Designing a nanobody against lysozyme

The target is a lysozyme, an enzyme that cuts bacterial cell walls. The site considered here is a patch of helices and neighboring loops, with a mix of charged, polar and nonpolar side chains.

The target sequence is: MTDAKLPSLVEVRDNLIPAAARLLPGVAFTPEAKVMLLAIGLQESRFEHRRQIKGPARGFWQFEAGGGTAGVLRHPATSARASQLVSARLERPSTAAVNEALASDDVLACAFARLLLFTDPRPLPALGNPQAAWDYYVRNWRPGKPHRDTWDALYAKALATIRNT

The binder is a 123-residue nanobody that starts as: QVQLVETGGGLVQAGGSLRLSCVASGGISSIKNMGWFRQAPGKERDFVAGILLEDGTTYYQDSVKGRFTISRDNAKNTVYLQMNSLKPEDTAVYYCKAFVLLDAKNIVFRNVWGRGTLVTVSS

The predicted pose of the binder on its target:
């Protein structure tokens, strides 16, 4: 059984992000965090696909097993929480199995995206600063082909979505 | 190899309390978290509560929040589930689980399960 339904941006804000927050006690989902989650999801997938065509990235935030997924599982700030989430969902977890699960479990994928932001010791960017948000995104997602030219519009969309709650 | 033994199950009237215990042995330094799951007849095994051994952070399924408390005693390598205000819907076999990191470099994990202890809540 595959969940092929695609959420609207409002549904990501109102359903998906709160569901991920319930999985992560002690991790704040501030407006700054929510804007980053929306902006990065829009940049990585438009929230329109969960699998990279002929590639290894999975979920709306386009995690890779040896990249962000391994990072979240290994990093001292996130490994315990990530382990709890994984142990509750998978019988035989591995980085590959976890990364594949992100393609079918949007709540887990959102939680992993929030934890990847949590690995960065710097404060989350202030609302309304798309360049600071871009720098934070690139540092943590390390995209192979960073498409800066799309970011300002997508960031503005994410910010407006959070401000219109 | 990590081994888990549950005790404390039994029959109890609705509104009553039970305390489950899970003693871990063998390879305990490799355990990242422990928790409780339950399986009612004909249902899948469901998460109930978990605890991170590193810092004691606790997690609960929404249906048990406020009624169940997970805790641990490091000196005894034991995790407890205090179950209060029990309802017939809580009737299930309760399993202790340990999540074990076998290889930090290659990030290899395993779930280790106890054999379970039956909790029956009569109305």
């Amino acid at each position: 059984m595959t969940d092929a339904k695609l959420p609207s941006l409002v549904e990501v804000r109102d359903n998906l992000i709160p569901a991920a927050a319930r999985l992560l006690p002690g991790v704040a989902f501030t407006p700054e965090a929510k804007v980053m989650l929306l902006a990065i999801g829009l940049q990585e997938s438009r929230f329109e696909h969960r699998r990279q065509i002929k590639g290894p990235a999975r979920g709306f935030w386009q995690f890779e097993a040896g990249g962000g997924t391994a990072g979240v599982l290994r990093h001292p700030a996130t490994s315990a929480r990530a382990s709890q989430l994984v142990s509750a969902r998978l019988e035989r977890p591995s980085t590959a199995a976890v990364n594949e699960a992100l393609a079918s479990d949007d709540v887990l994928a959102c939680a992993f995206a929030r934890l990847l932001l949590f690995t960065d010791p710097r404060p989350l960017p202030a609302l309304g600063n798309p360049q600071a948000a871009w720098d934070y995104y690139v540092r943590n997602w390390r995209p192979g082909k960073p498409h800066r030219d799309t970011w300002d519009a997508l960031y503005a969309k994410a910010l407006a979505t959070i401000r219109n709650t | 190899q990590v081994q888990l033994v549950e005790t404390g199950g039994g029959l109890v009237q609705a509104g009553g309390s039970l305390r489950l215990s899970c003693v871990a042995s063998g390879g305990i330094s490799s355990i990242k978290n422990m928790g409780w799951f339950r399986q009612a007849p004909g249902k899948e095994r469901d998460f109930v509560a978990g605890i991170l051994l590193e810092d004691g952070t606790t997690y609960y399924q929404d249906s048990v929040k406020g009624r169940f408390t997970i805790s641990r005693d490091n000196a005894k390598n034991t995790v407890y589930l205090q179950m209060n205000s029990l309802k017939p819907e809580d009737t299930a076999v309760y399993y202790c689980k340990a999540f074990v990191l076998l290889d930090a470099k290659n990030i290899v994990f395993r779930n280790v399960w106890g054999r379970g202890t039956l909790v029956t809540v009569s109305s």

Residues are numbered sequentially along each chain, not by an antibody scheme, and CDR1, CDR2 and CDR3 are the nanobody's binding loops. All structures and binding effects here are computed, and none is measured in a laboratory. Each mutant is made from the best design so far, called the template, and compared with it.

What does D55N do in CDR2? Predicted binding is reduced, and the starting design stays the template. The swap removes a negative charge, but neither version can be placed reliably on lysozyme, so there are no contacts to explain the result.

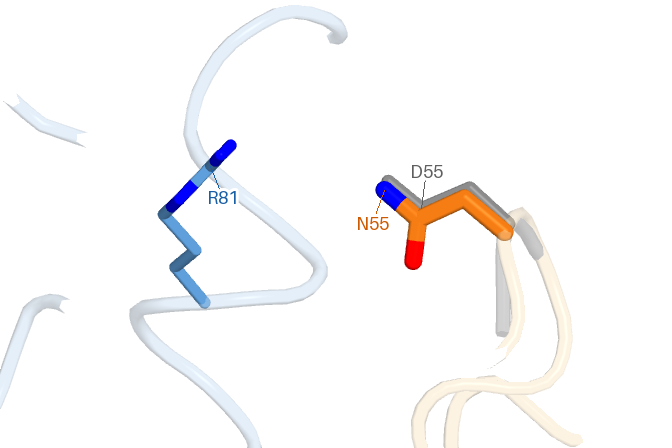
D55N near target Arg81, with the old side chain gray, the new one orange and the target blue. Dashes in these pictures mark polar contacts in a single prediction; the description keeps to bonds found in a majority of the models.

How does F99P fare in CDR3? The mutant is more likely to bind, by the model, and becomes the template. The nanobody now takes a definite position, with its Pro99 against target Ser87. Proline restricts the backbone and may favor a useful loop shape in this particular sequence.

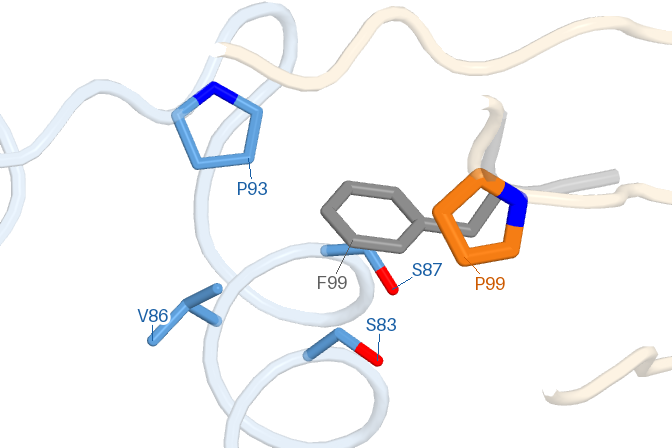
F99P with target Ser83, Val86, Ser87 and Pro93.

What happens when L52F, K105Y and I107L arrive together? Predicted binding is improved, and all three are carried forward. Binder Phe52 rests on target Ala80, Arg81 and Gln84, as leucine does, and Tyr105 only grazes target Arg74, like the lysine it replaces. Leu107 keeps isoleucine's contacts with target Leu73, Arg74 and Thr95 and adds Ala70, while binder Lys97 loses a hydrogen bond to target Ser87. This mutant alone cannot tell us which swap helps.

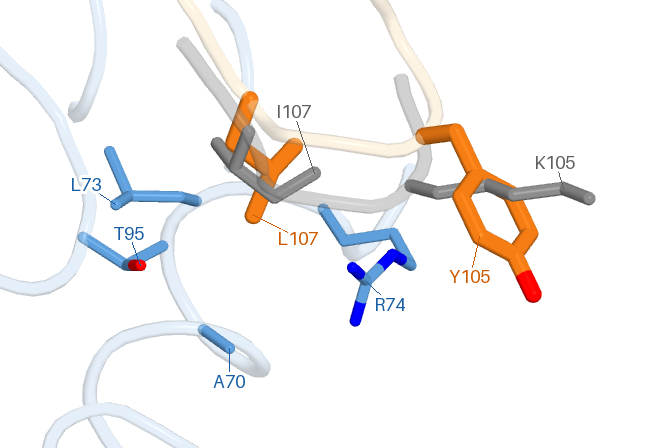
I107L and K105Y with target Ala70, Leu73, Arg74 and Thr95.

What about K97M, at the base of CDR3? Predicted binding is greatly reduced, so Lys97 stays. The lysine only brushes target Ser87 and Ala88, yet with methionine the nanobody has no reliable placement. Such light contact does not explain so large a loss.

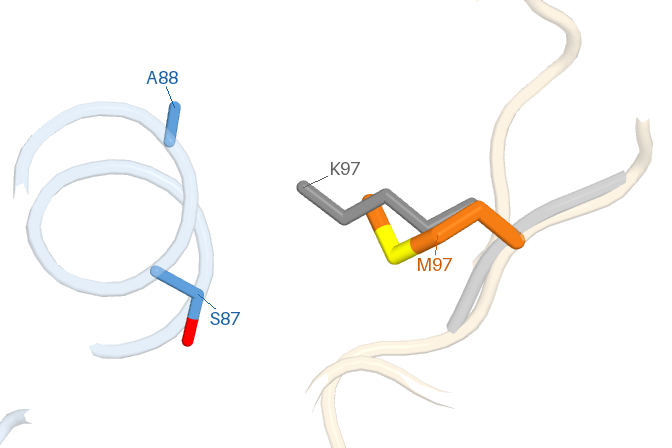
K97M laid onto the template's pose, beside target Ser87 and Ala88.

How does CDR3 respond to N111L? By the model, this mutant is far less likely to bind, and it is dropped. Binder Asn111 hydrogen-bonds to the backbone of target Ser87. A leucine side chain cannot do that, which may be why no convincing complex emerges.

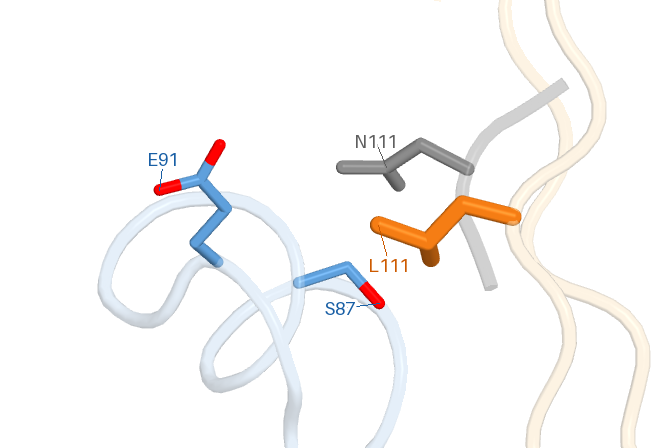
N111L with target Ser87 and Glu91.

What comes of combining K97H, P99R and Y105K? Predicted binding is sharply reduced, and the template stands. Its Pro99 lies against target Ser87, while its Lys97 and Tyr105 make only glancing contact. The mutant's position is uncertain, and the blame cannot be divided among the swaps.

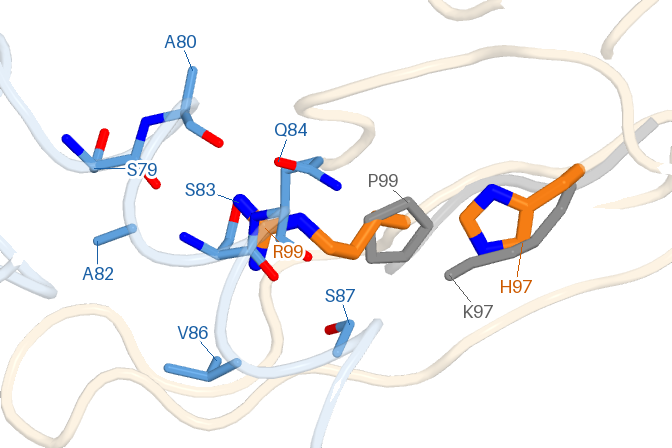
P99R and K97H laid onto the template's pose, near target Ser83, Gln84 and Ser87.

And F52R with P99F and Y105E? This combination is much less likely to bind, by the model, and is set aside. No dependable arrangement replaces the template's contacts. An arginine at binder position 52 could repel nearby target Arg81, but the other swaps leave the cause open.

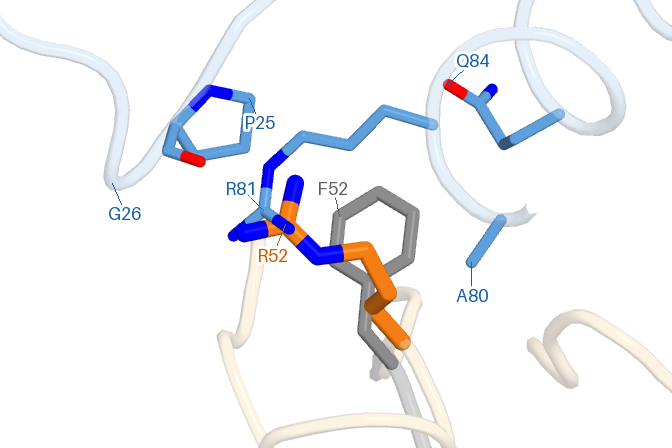
F52R laid onto the template's pose, near target Pro25, Ala80, Arg81 and Gln84.

What does L107R do? Predicted binding is greatly reduced, and leucine is kept. Binder Leu107 nestles against target Ala70, Leu73, Arg74 and Thr95, whereas the mutant finds no clear place to sit. A long, positive side chain probably suits neither the nonpolar surface there nor the charge of Arg74.

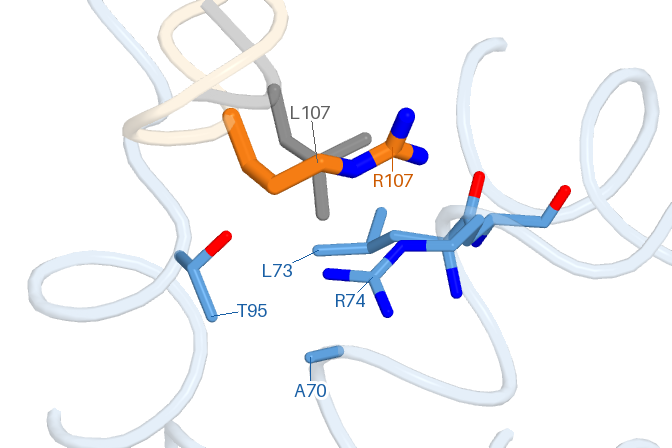
L107R with target Ala70, Leu73, Arg74 and Thr95.

How does N33Y fare in CDR1? Predicted binding is essentially unchanged, and the template keeps Asn33. Tyrosine still leans on target Gln84 but lacks asparagine's hydrogen bond to the backbone of target Ala80. Binder Tyr59 also loses touch with Gln84. Either these contacts matter little or the ring makes up for them.

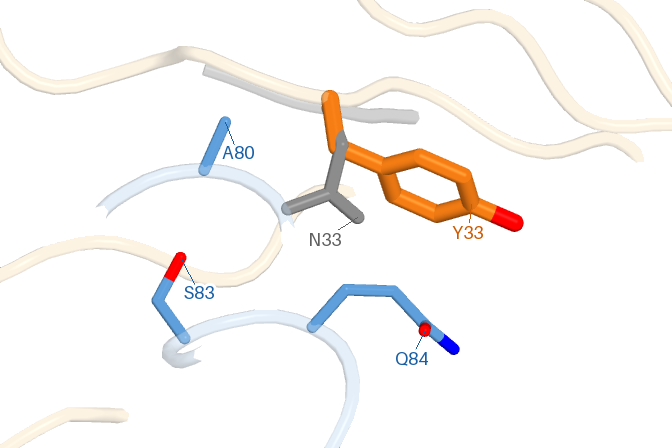
N33Y with target Ala80, Ser83 and Gln84.

What about N106D in CDR3? The mutant is more likely to bind, by the model, and takes over as the template. Binder Asn106 has no consistent partner on lysozyme, but the backbone of Asp106 hydrogen-bonds to the backbone of target Thr95. Since that bond does not use the side chain, aspartate may act indirectly, through loop shape or its negative charge.

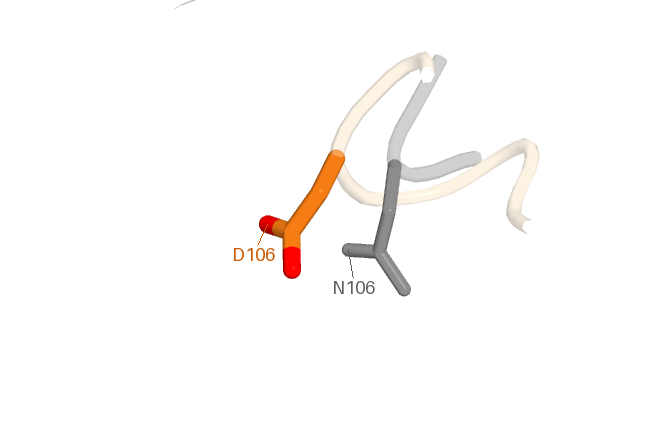
N106D, with no target residue close enough to be drawn.

What follows from L107P? Predicted binding is reduced, so Leu107 remains. Proline keeps the packing against target Leu73 and Arg74, loses Ala70, and trades packing on Thr95 for hydrogen bonds from its own backbone. Binder Asp106 exchanges its backbone pairing with Thr95 for a different hydrogen bond to that residue, while binder Phe52 and Pro99 reach target Pro25 and Ser83, respectively. These gains apparently do not offset the lost packing or the altered backbone.

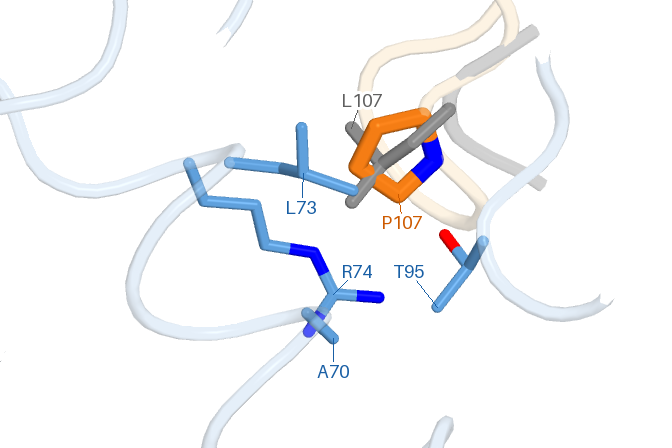
L107P with target Ala70, Leu73, Arg74 and Thr95.

How does CDR1 take K32F? The model makes this mutant far less likely to bind, and it is discarded. Binder Lys32 lies against target Ala80, and with phenylalanine the complex is no longer well defined. The bulky ring or the missing charge could be responsible.

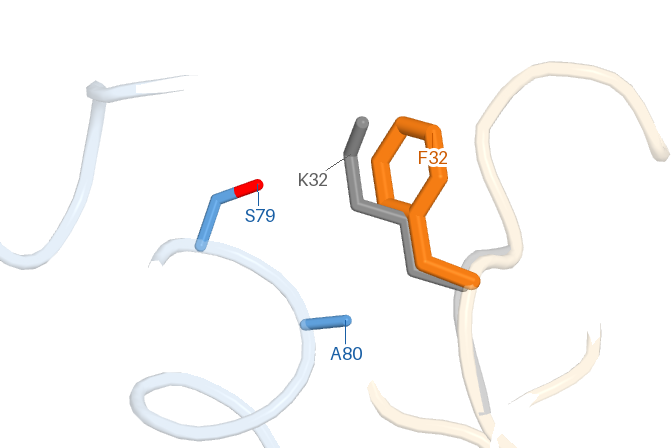
K32F with target Ser79 and Ala80.

What is the effect of F109N in CDR3? Predicted binding is severely reduced, and Phe109 stays. The phenylalanine presses on target Ser83 and Pro93, and its backbone hydrogen-bonds to that of Pro93. The mutant has no trustworthy placement, plausibly because small, polar asparagine cannot replace the ring's broad surface.

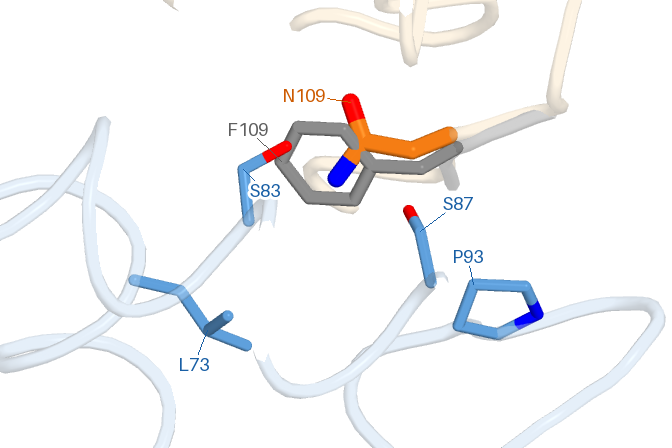
F109N with target Leu73, Ser83, Ser87 and Pro93.

Back in CDR1, what does N33K do? The nanobody becomes much less likely to bind, by the model, and the swap is rejected. In this template, Asn33 hydrogen-bonds to target Ser83 and the Ala80 backbone and rests on Gln84, while the mutant fails to settle. Tyrosine is tolerated here in the previous template, so lysine's charge is a likelier problem than size or a lost hydrogen bond.

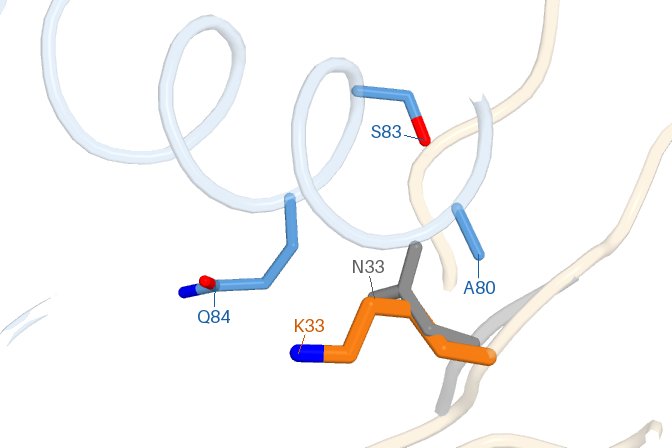
N33K laid onto the template's pose, with target Ala80, Ser83 and Gln84.

What difference does F52Y make in CDR2? Predicted binding is reduced, and Phe52 is retained. Both rings meet target Ala80, Arg81 and Gln84, so the contacts do not account for the difference. The added hydroxyl may be awkward to bury.

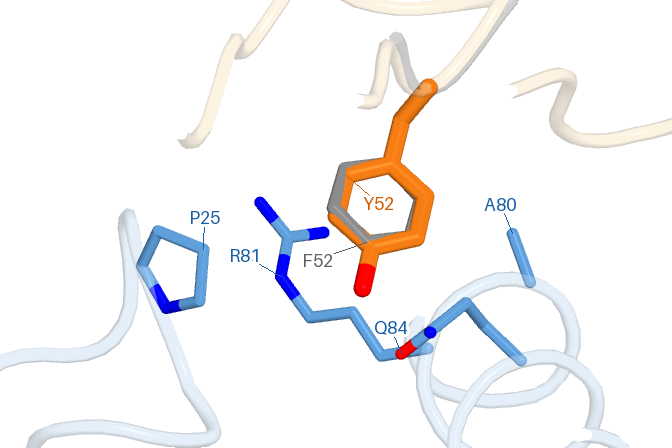
F52Y with target Pro25, Ala80, Arg81 and Gln84.

What does P99F do on its own? Predicted binding is improved, and the original phenylalanine returns to the template. Where proline touches target Ser87, the ring lies on Ser83 and Gln84. Binder Leu101 gains contact with target Ser79 and Ser83, and binder Tyr105 settles onto target Arg74. Meanwhile, binder Asn33 gives up its hydrogen bonds to target Ala80 and Ser83, and binder Phe52 leaves Ala80. Because the opposite swap helps the starting design, the preference here appears to depend on the swaps adopted in between.

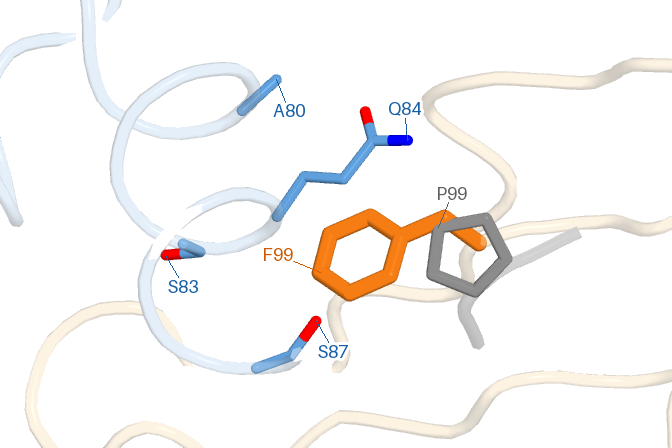
P99F with the old binder laid onto the new pose, beside target Ala80, Ser83, Gln84 and Ser87.

How does L107I fare? It is far less likely to bind, by the model, so leucine stays. Binder Leu107 now sits against target Leu73, Pro93 and Ser94, and restoring isoleucine leaves the nanobody without a credible position. The two residues are equal in size, but isoleucine branches closer to the backbone, suggesting that shape matters in this template.

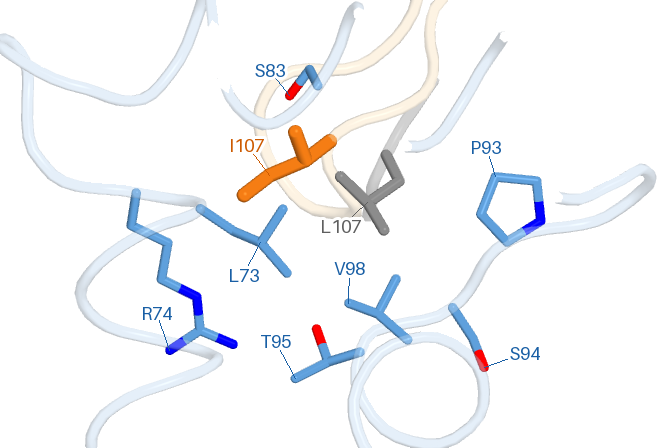
L107I laid onto the template's pose, near target Leu73, Pro93, Ser94 and Thr95.

The best design carries L52F, K105Y, N106D and I107L. By the model it is far more likely to bind than the start, although confidence in its predicted interface is only moderate.

Its sequence is: QVQLVETGGGLVQAGGSLRLSCVASGGISSIKNMGWFRQAPGKERDFVAGIFLEDGTTYYQDSVKGRFTISRDNAKNTVYLQMNSLKPEDTAVYYCKAFVLLDAYDLVFRNVWGRGTLVTVSS

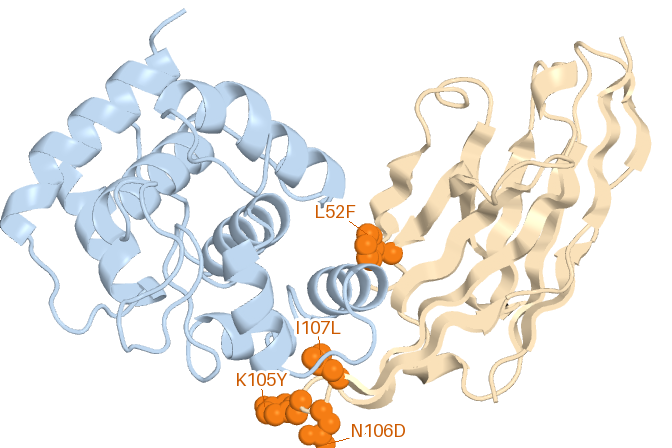
The final complex, with the target pale blue, the binder pale orange and the changed side chains as orange spheres.

What does this lysozyme want from a binder? The predictions favor a CDR3 that lays nonpolar and aromatic side chains across the site. Leu107 against target Leu73, Pro93 and Ser94 has the strongest support, along with Phe109 against target Ser87 and Pro93. Binder Phe99 and Leu101 cover the surface around target Ser83, though phenylalanine beats proline only in the later sequence. Aspartate is preferred to asparagine at binder position 106, and binder Tyr105 meets target Arg74 but is never tested alone.

In CDR2, the predictions favor Phe52 against target Arg81 and Gln84. Arg81 also forms a hydrogen bond with binder Thr57 and a salt bridge with binder Asp55, a reason to keep that negative charge. Binder Thr57 and Tyr59 rest on target Pro25. In CDR1, Lys32 lies on target Ala80 and Asn33 hydrogen-bonds to target Gln84.

The predictions argue against positive charge at binder positions 33 and 107, proline or isoleucine at 107, a ring hydroxyl at 52 and a small polar residue at 109. They also favor keeping Lys32, Lys97 and Asn111, where each nonpolar replacement tried is costly despite modest contact with the target.